The target is a cyclic nucleotide-binding domain-containing protein from Bacteroidota. Its site spans helices, strands and loops, and mixes charged side chains with a few leucines and an isoleucine.

Target sequence: METLKQEIKDLSQGNKDQVAEIIHSLKSVRLAKGDFLLKAGQICRQYFFIDSGSIRLYYLKGSNDYTVWIGTAGQIFTDLESYLGQTESRLNFEAIENATVYTISKTNSDKLALKNNAYNTLLRRTVEIAFVNLSRNVISFQSEEASERYKRIEKEKNWIAQYPLKYISSFIGVTQSSLSRLRAKKD

The binder is a 126-residue nanobody, which starts as: QVQLQESGGGLVQPGSSLRLSCAASGFLFEAYAMHWVRQAPGKGPEWVSIIQGLTGITNYATSVKGRFSISRDNPSKTLYLQMNSLRPEDSAVYYCARDSDSDDDDDDHNKHIDYRGQGTQVTVSS

Backbone model:
């Protein structure tokens, strides 16, 4: 909980009591590798707060698997399209290692938002950070080669050492064979 | 105590409009998503529409999209359904319903309703 608690404190800018109220409102869920927090076709009714482990966010199209994100300790997420619209999710949220995740239902999140302004700040900043990351990714896919995306992952994330090549290749938009060639280059 | 009271139903001709209202009490209305659900004689409940409490974001069943408009007024704790271009197949008892605070992720809105009112009859006939 230490990483998640610090992230909640930083994002919410809340005092000790406000942060404690947020944490007290969360329910813990333990996941084994391969367990799902959300399956495509379900309506997402929760926000998720990662305490430990890794959650892969992905969708399927035909025979292909497309990684949208890999969430790690301290990260806060939901399927906003499904969550806000109460529509069926296109995404799977799957534990790709043993994980502990905290959850809050949409209704309880809204109740908390009405009485705890630090929680509102937390959600706003969470969405702002997600939007910046999404915007950056869109620009990258339009204007950069996959080698640049790989170098950024290598520099800024520990995914290369932690996760199968198939998830990384899926995330940066190349085949596994192309990714292997990128990794083999000396630069 | 949760209470939901619908009104505004009636007998109308095809192509007419009606506006349904639902007065809510006994709970923090603005924190809950709200639904309209309808049930015709001899049929199961059919989900019609949802509106979020805080964001006001809406969604509709395909059968009513473009013709029905859900809205809410949180200060007065009132839910509305504006029904335009009514058809005979829209004839049903219409229920105001509260979304459950359960965290179950199900693809059926009807299973995520914890309270509904007594309903108001809408009859569309020539």
């Amino acid at each position: 909980m230490e990483t998640l608690k610090q992230e909640i404190k930083d994002l919410s800018q809340g005092n000790k009591d406000q942060v404690a109220e947020i944490i007290h409102s969360l329910k813990s869920v333990r996941l084994a590798k391969g367990d799902f927090l959300l399956k495509a076709g379900q309506i997402c009714r929760q926000y998720f707060f990662i305490d430990s482990g890794s959650i892969r966010l992905y969708y399927l199209k035909g025979s292909n698997d497309y990684t949208v994100w890999i969430g790690t300790a301290g990260q806060i997420f939901t399927d906003l399209e499904s969550y806000l619209g109460q529509t069926e999710s296109r995404l799977n949220f799957e534990a790709i290692e043993n994980a502990t995740v905290y959850t809050i239902s949409k209704t309880n999140s809204d109740k908390l938002a009405l009485k705890n302004n630090a929680y509102n700040t937390l959600l706003r900043r969470t969405v702002e950070i997600a939007f910046v990351n999404l915007s950056r990714n869109v620009i990258s896919f339009q204007s950069e080669e996959a080698s640049e995306r790989y170098k950024r992952i290598e520099k800024e994330k520990n995914w290369i050492a932690q996760y199968p090549l198939k998830y990384i290749s899926s995330f940066i938009g190349v085949t596994q064979s192309s990714l292997s060639r990128l990794r083999a280059k000396k630069d | 105590q949760v209470q939901l009271q619908e009104s505004g139903g009636g007998l109308v001709q095809p192509g007419s409009s009606l506006r349904l209202s639902c007065a809510a009490s006994g709970f923090l209305f603005e924190a809950y998503a709200m639904h309209w659900v309808r049930q015709a004689p001899g049929k199961g409940p059919e989900w019609v529409s949802i509106i979020q409490g805080l964001t006001g974001i809406t969604n509709y069943a395909t059968s009513v999209k473009g013709r029905f408009s859900i809205s809410r007024d949180n200060p007065s704790k009132t839910l509305y359904l504006q029904m335009n271009s009514l058809r005979p197949e829209d004839s049903a008892v219409y229920y105001c319903a509260r979304d459950s605070d359960s965290d179950d992720d199900d693809d059926d809105h009807n299973k995520h309703i914890d309270y509904r009112g007594q309903g108001t009859q809408v009859t569309v006939s020539s």

Residues are numbered sequentially along each chain, not by an antibody scheme. Each variant is built on the current lead, initially the starting design, and compared with it. All structures and binding effects here are computed estimates that experiments would need to confirm.

We begin with H112R, in CDR3. The predicted verdict is a large loss. The binder's H112 rests against the target's R45 and hydrogen-bonds to it, whereas the arginine variant yields no reliable model of the complex. A longer, positive side chain beside another arginine plausibly brings both crowding and repulsion.

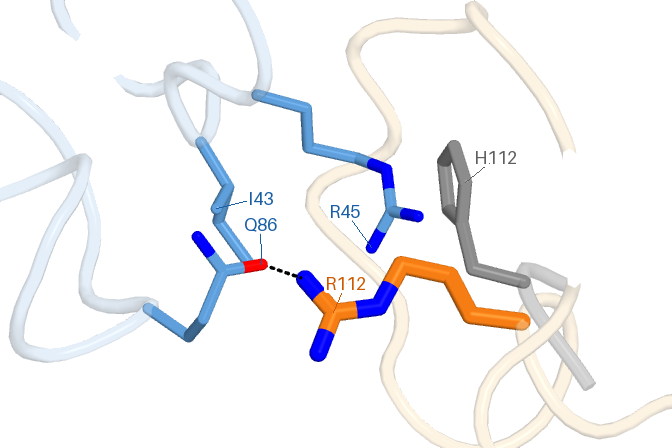
H112R near the target's I43, R45 and Q86, with the old side chain in gray, the new one in orange and target residues in blue. Here and below, any dashes link polar atoms that lie close in one sampled model; the text counts only contacts that most of the models share.

With the CDR3 swap D107S, the complex is predicted to be tighter. The aspartate sits close to the target's E88, putting two negative charges together. Serine touches E88 without that repulsion, which probably explains the gain. Nearby, the binder's D105 adds a backbone hydrogen bond with the target's I43, while its D103 loses one to the target's Q46. This variant becomes the current lead.

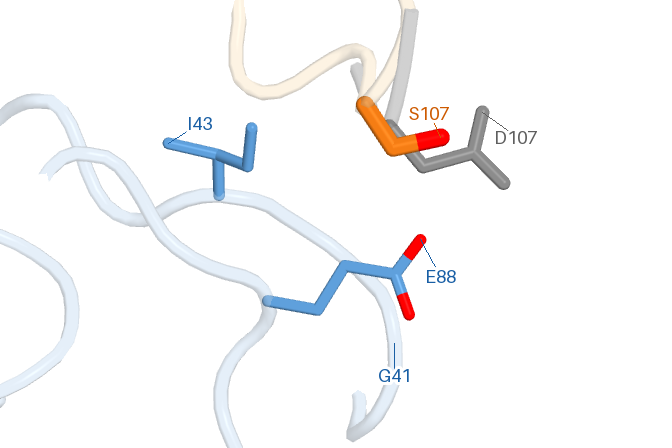
D107S beside the target's G41, I43 and E88.

For D105N, in the same loop, the computed call is better. Both side chains nestle against the target's L38, Q42 and I43, and both residues hydrogen-bond to its Q46 and the backbone of I43 and R45. The binder's D103 also regains its backbone bond to Q46. Asparagine may help by keeping the shape while removing a charge from a very acidic loop. The swap joins D107S in the current lead.

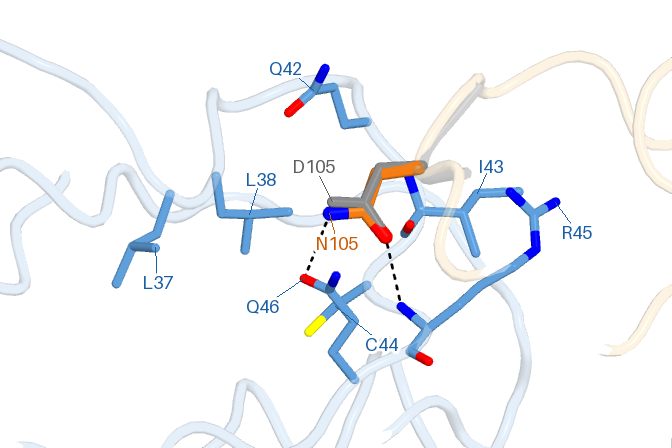
D105N among the target's L38, Q42, I43, R45 and Q46.

Carrying A31K in CDR1, the binder is expected to bind far worse. The small alanine lies against K111 on a target helix. Lysine contacts the target's L114 instead, and the binder's L28 loses its own contact there. A backbone bond from the binder's D101 to the target's S105 also goes. Bulk is a likely cause, perhaps compounded by a positive charge near K111.

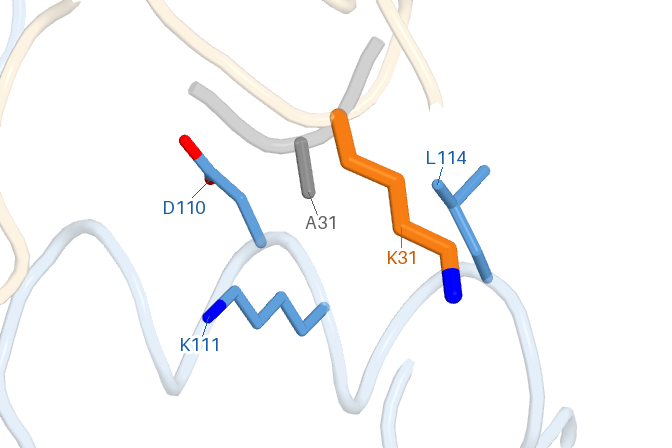
A31K next to the target's D110, K111 and L114.

On to L54I, in CDR2: predicted binding stays about where it is. Leucine and isoleucine both lean on the target's D110 and L114, so this spot seems indifferent to where the side chain branches. The current lead keeps leucine.

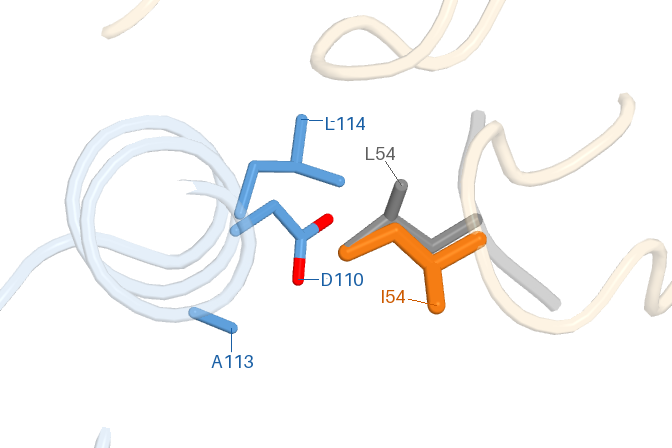
L54I with the target's D110, A113 and L114.

The next variant pairs A31L with D101S, and the computed verdict is a large loss. In the current lead, A31 touches the target's K111. D101, in CDR3, forms a salt bridge to that lysine, contacts the target's T107 and makes a backbone bond to its S105. The variant gives no trustworthy bound structure, and with two swaps at once, neither can be singled out.

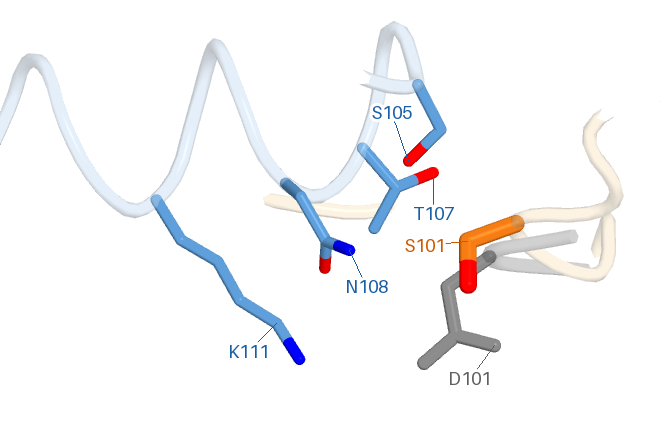
D101S, one swap of the pair, near the target's S105, T107 and K111.

With S107A, the modelled complex is about as tight as the current lead's. Alanine keeps the contact with the target's E88 and adds one with its I43. The serine hydroxyl looks dispensable, which suggests that the earlier gain here comes from removing the charge. Serine stays.

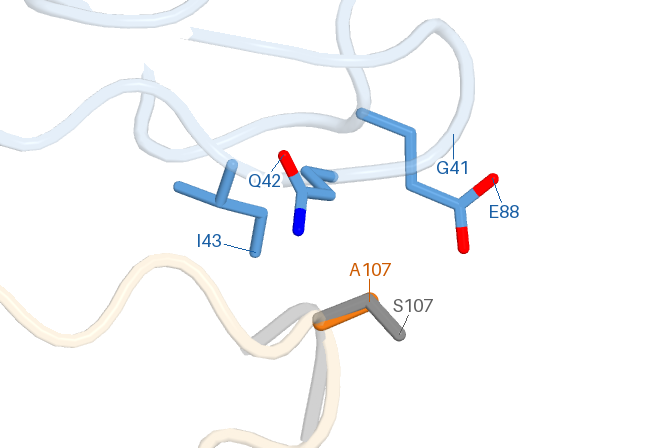
S107A alongside the target's I43 and E88.

For Q52W, in CDR2, the predicted call is worse. Glutamine touches the target's K106 and hydrogen-bonds to it. Tryptophan still touches K106 but bonds to the backbone of the target's L84 instead, while the binder's S107 picks up the target's I43. The bulky ring may suit this spot less well than a flexible amide, though the contacts alone don't settle it.

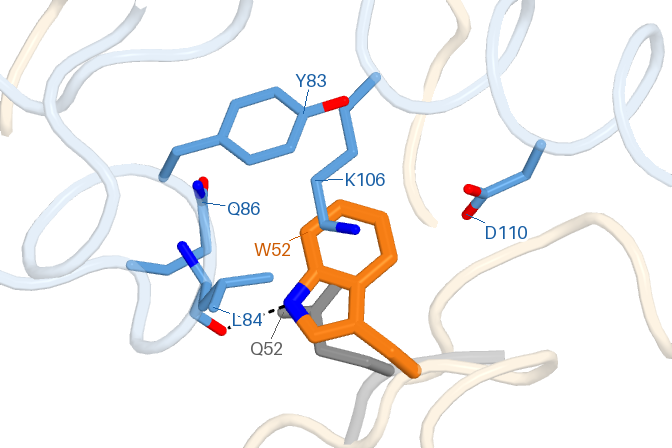
Q52W amid the target's Y83, L84, Q86 and K106.

Carrying L54R, the binder is expected to bind much like the current lead. Arginine stays against the target's D110, adds a salt bridge to it, and trades the target's L114 for A113. Another salt bridge appears between the binder's D99 and the target's K106. These pairings may only offset the lost hydrophobic contact, and the swap is not kept.

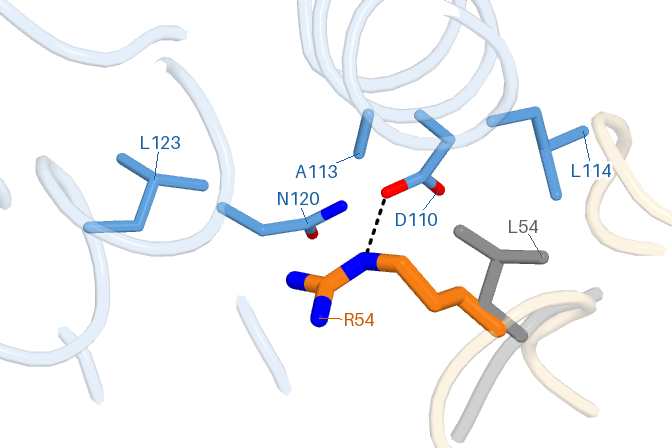
L54R near the target's D110, A113 and L114.

Now take I57M in CDR2 together with D106S in CDR3: predicted binding goes up. Methionine sits on the target's L84, as isoleucine does. D106 makes a backbone bond to the target's R45, whereas serine only grazes its I43, a residue the binder's H112 now also reaches. A better fit at L84 or a less acidic loop could be responsible, but no variant separates them. Both swaps enter the current lead.

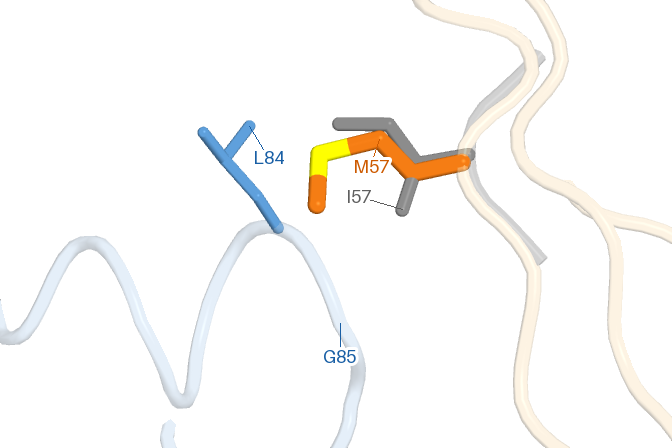
I57M, one swap of the pair, beside the target's L84 and G85.

For H112G, the computed verdict is a large loss. Histidine contacts the target's I43 and R45 and hydrogen-bonds to the latter, while glycine hardly reaches R45. The bonds around that arginine reshuffle: the binder's D99 loses its salt bridge, and backbone bonds pass from its S100 and S102 to D104 and S106. With arginine also faring badly here, histidine seems to offer the size and polarity that R45 needs.

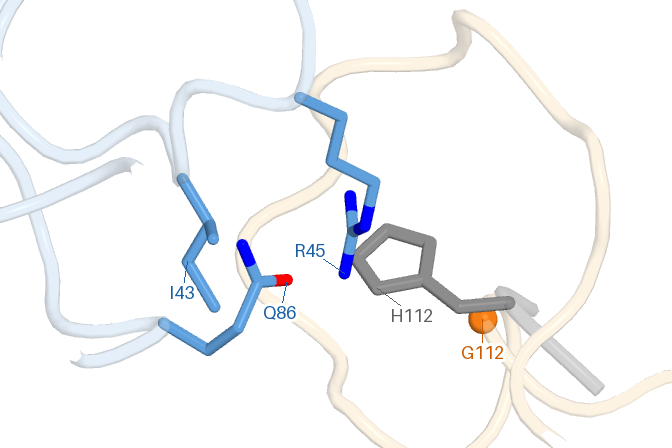
H112G with the target's I43, R45 and Q86.

With Y32M, in CDR1, the complex is predicted to be looser. Tyrosine lies across the target's T107 and K111 and hydrogen-bonds to the lysine. Methionine keeps only T107, and the binder's H112 slips off the target's I43. The ring and its hydroxyl are probably what engage K111.

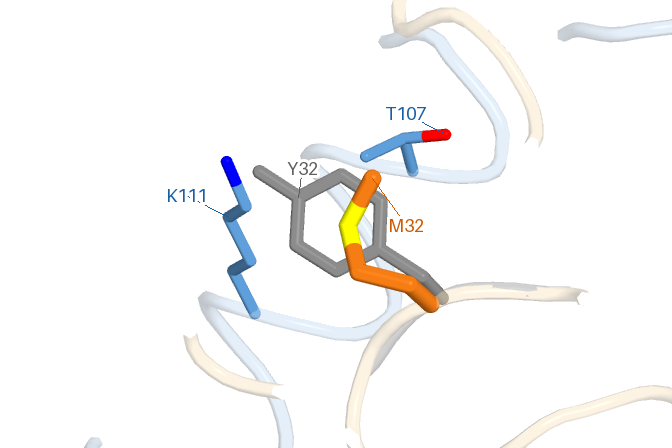
Y32M next to the target's T107 and K111.

For D101L, the computed call is far worse. Leucine preserves the aspartate's backbone bond to the target's S105 and its contact with T107, so the visible changes lie elsewhere. The binder's D99 and S100 lose their bonds to the target's R45, and its Q52 loses a bond it now makes to the target's L84 backbone. New links from the binder's D104 and S106 to R45, and from its N59 to the target's T87, apparently don't compensate.

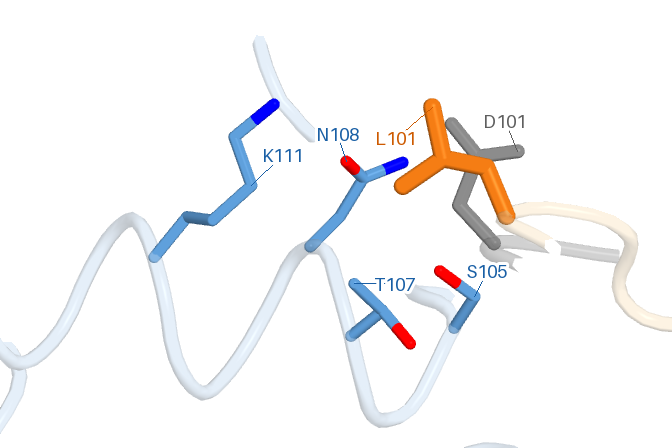
D101L among the target's S105, T107, N108 and K111.

Carrying A31M, the binder is expected to bind far worse. Methionine touches more of the target helix than alanine, reaching D110 and L114 as well as K111, and the binder's N59 gains the target's T87. But its CDR1 neighbors pay: L28 loses the target's L114, and Y32 no longer lies against T107 and K111. Since an uncharged residue also hurts here, size is the likely common problem.

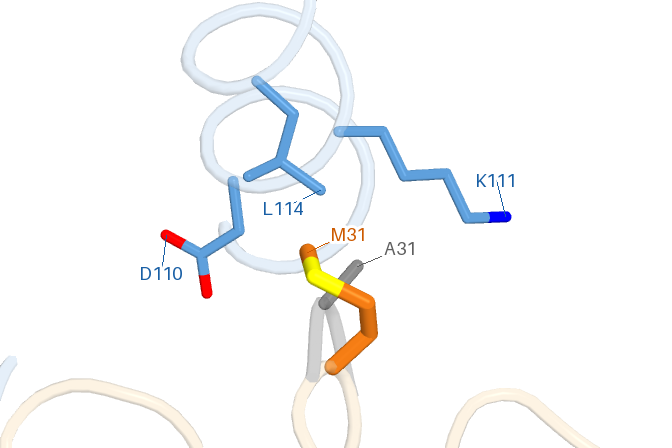
A31M beside the target's D110, K111 and L114.

As for D101Q, predicted binding drops sharply. Glutamine retains the backbone bond to the target's S105 and the contact with T107, and even adds a hydrogen bond to its K111, so the contacts don't explain the loss. Every replacement tried at 101 removes a negative charge near that lysine, which may matter even though the current lead's model shows no direct salt bridge.

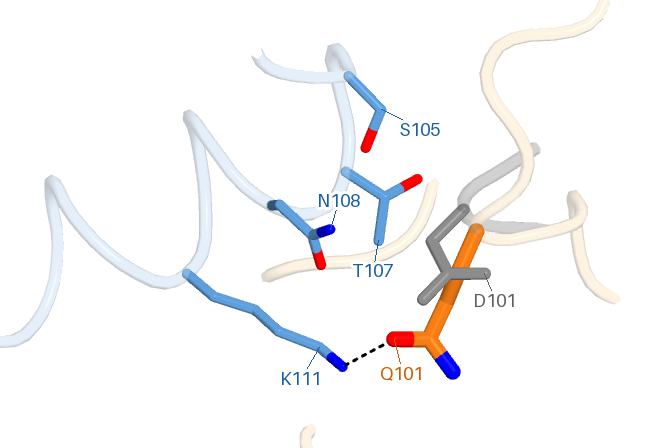
D101Q near the target's S105, T107, N108 and K111.

The best design overall carries I57M, D105N, D106S and D107S. It is predicted to bind far better than the start, and its interface is modelled with confidence.

Final sequence: QVQLQESGGGLVQPGSSLRLSCAASGFLFEAYAMHWVRQAPGKGPEWVSIIQGLTGMTNYATSVKGRFSISRDNPSKTLYLQMNSLRPEDSAVYYCARDSDSDDNSSDHNKHIDYRGQGTQVTVSS

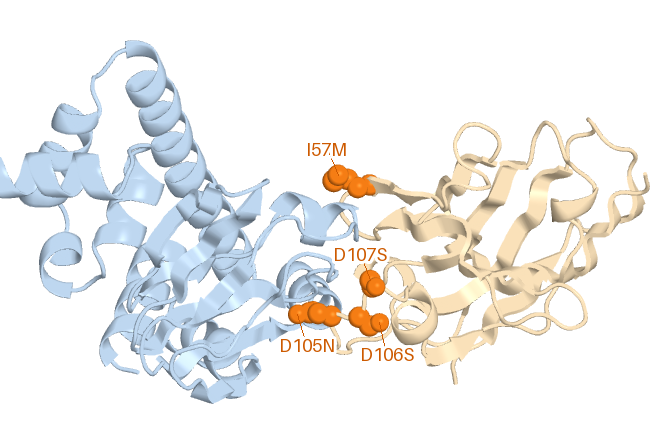
The whole final complex, with the target in pale blue, the binder in pale orange and side chains that differ from the start as orange spheres.

So what does this target want? The predictions favor a CDR3 that surrounds the target's R45, with histidine at binder position 112, supported in the model by D99, S100 and S102. They favor keeping aspartate at 101 but shedding negative charge further along: asparagine at 105, and a small neutral serine or alanine at 107, facing the target's E88. Serine at 106 and methionine at 57 are supported only as a pair.

Against the target's K111 helix, the predictions favor a small alanine at binder position 31 and tyrosine at 32. In CDR2, glutamine beats tryptophan at 52, while 54 accepts leucine, isoleucine or arginine. The things to avoid are bulk at 31, an acid at 107, and giving up the binder's D101 or H112, even when a replacement appears to add a contact.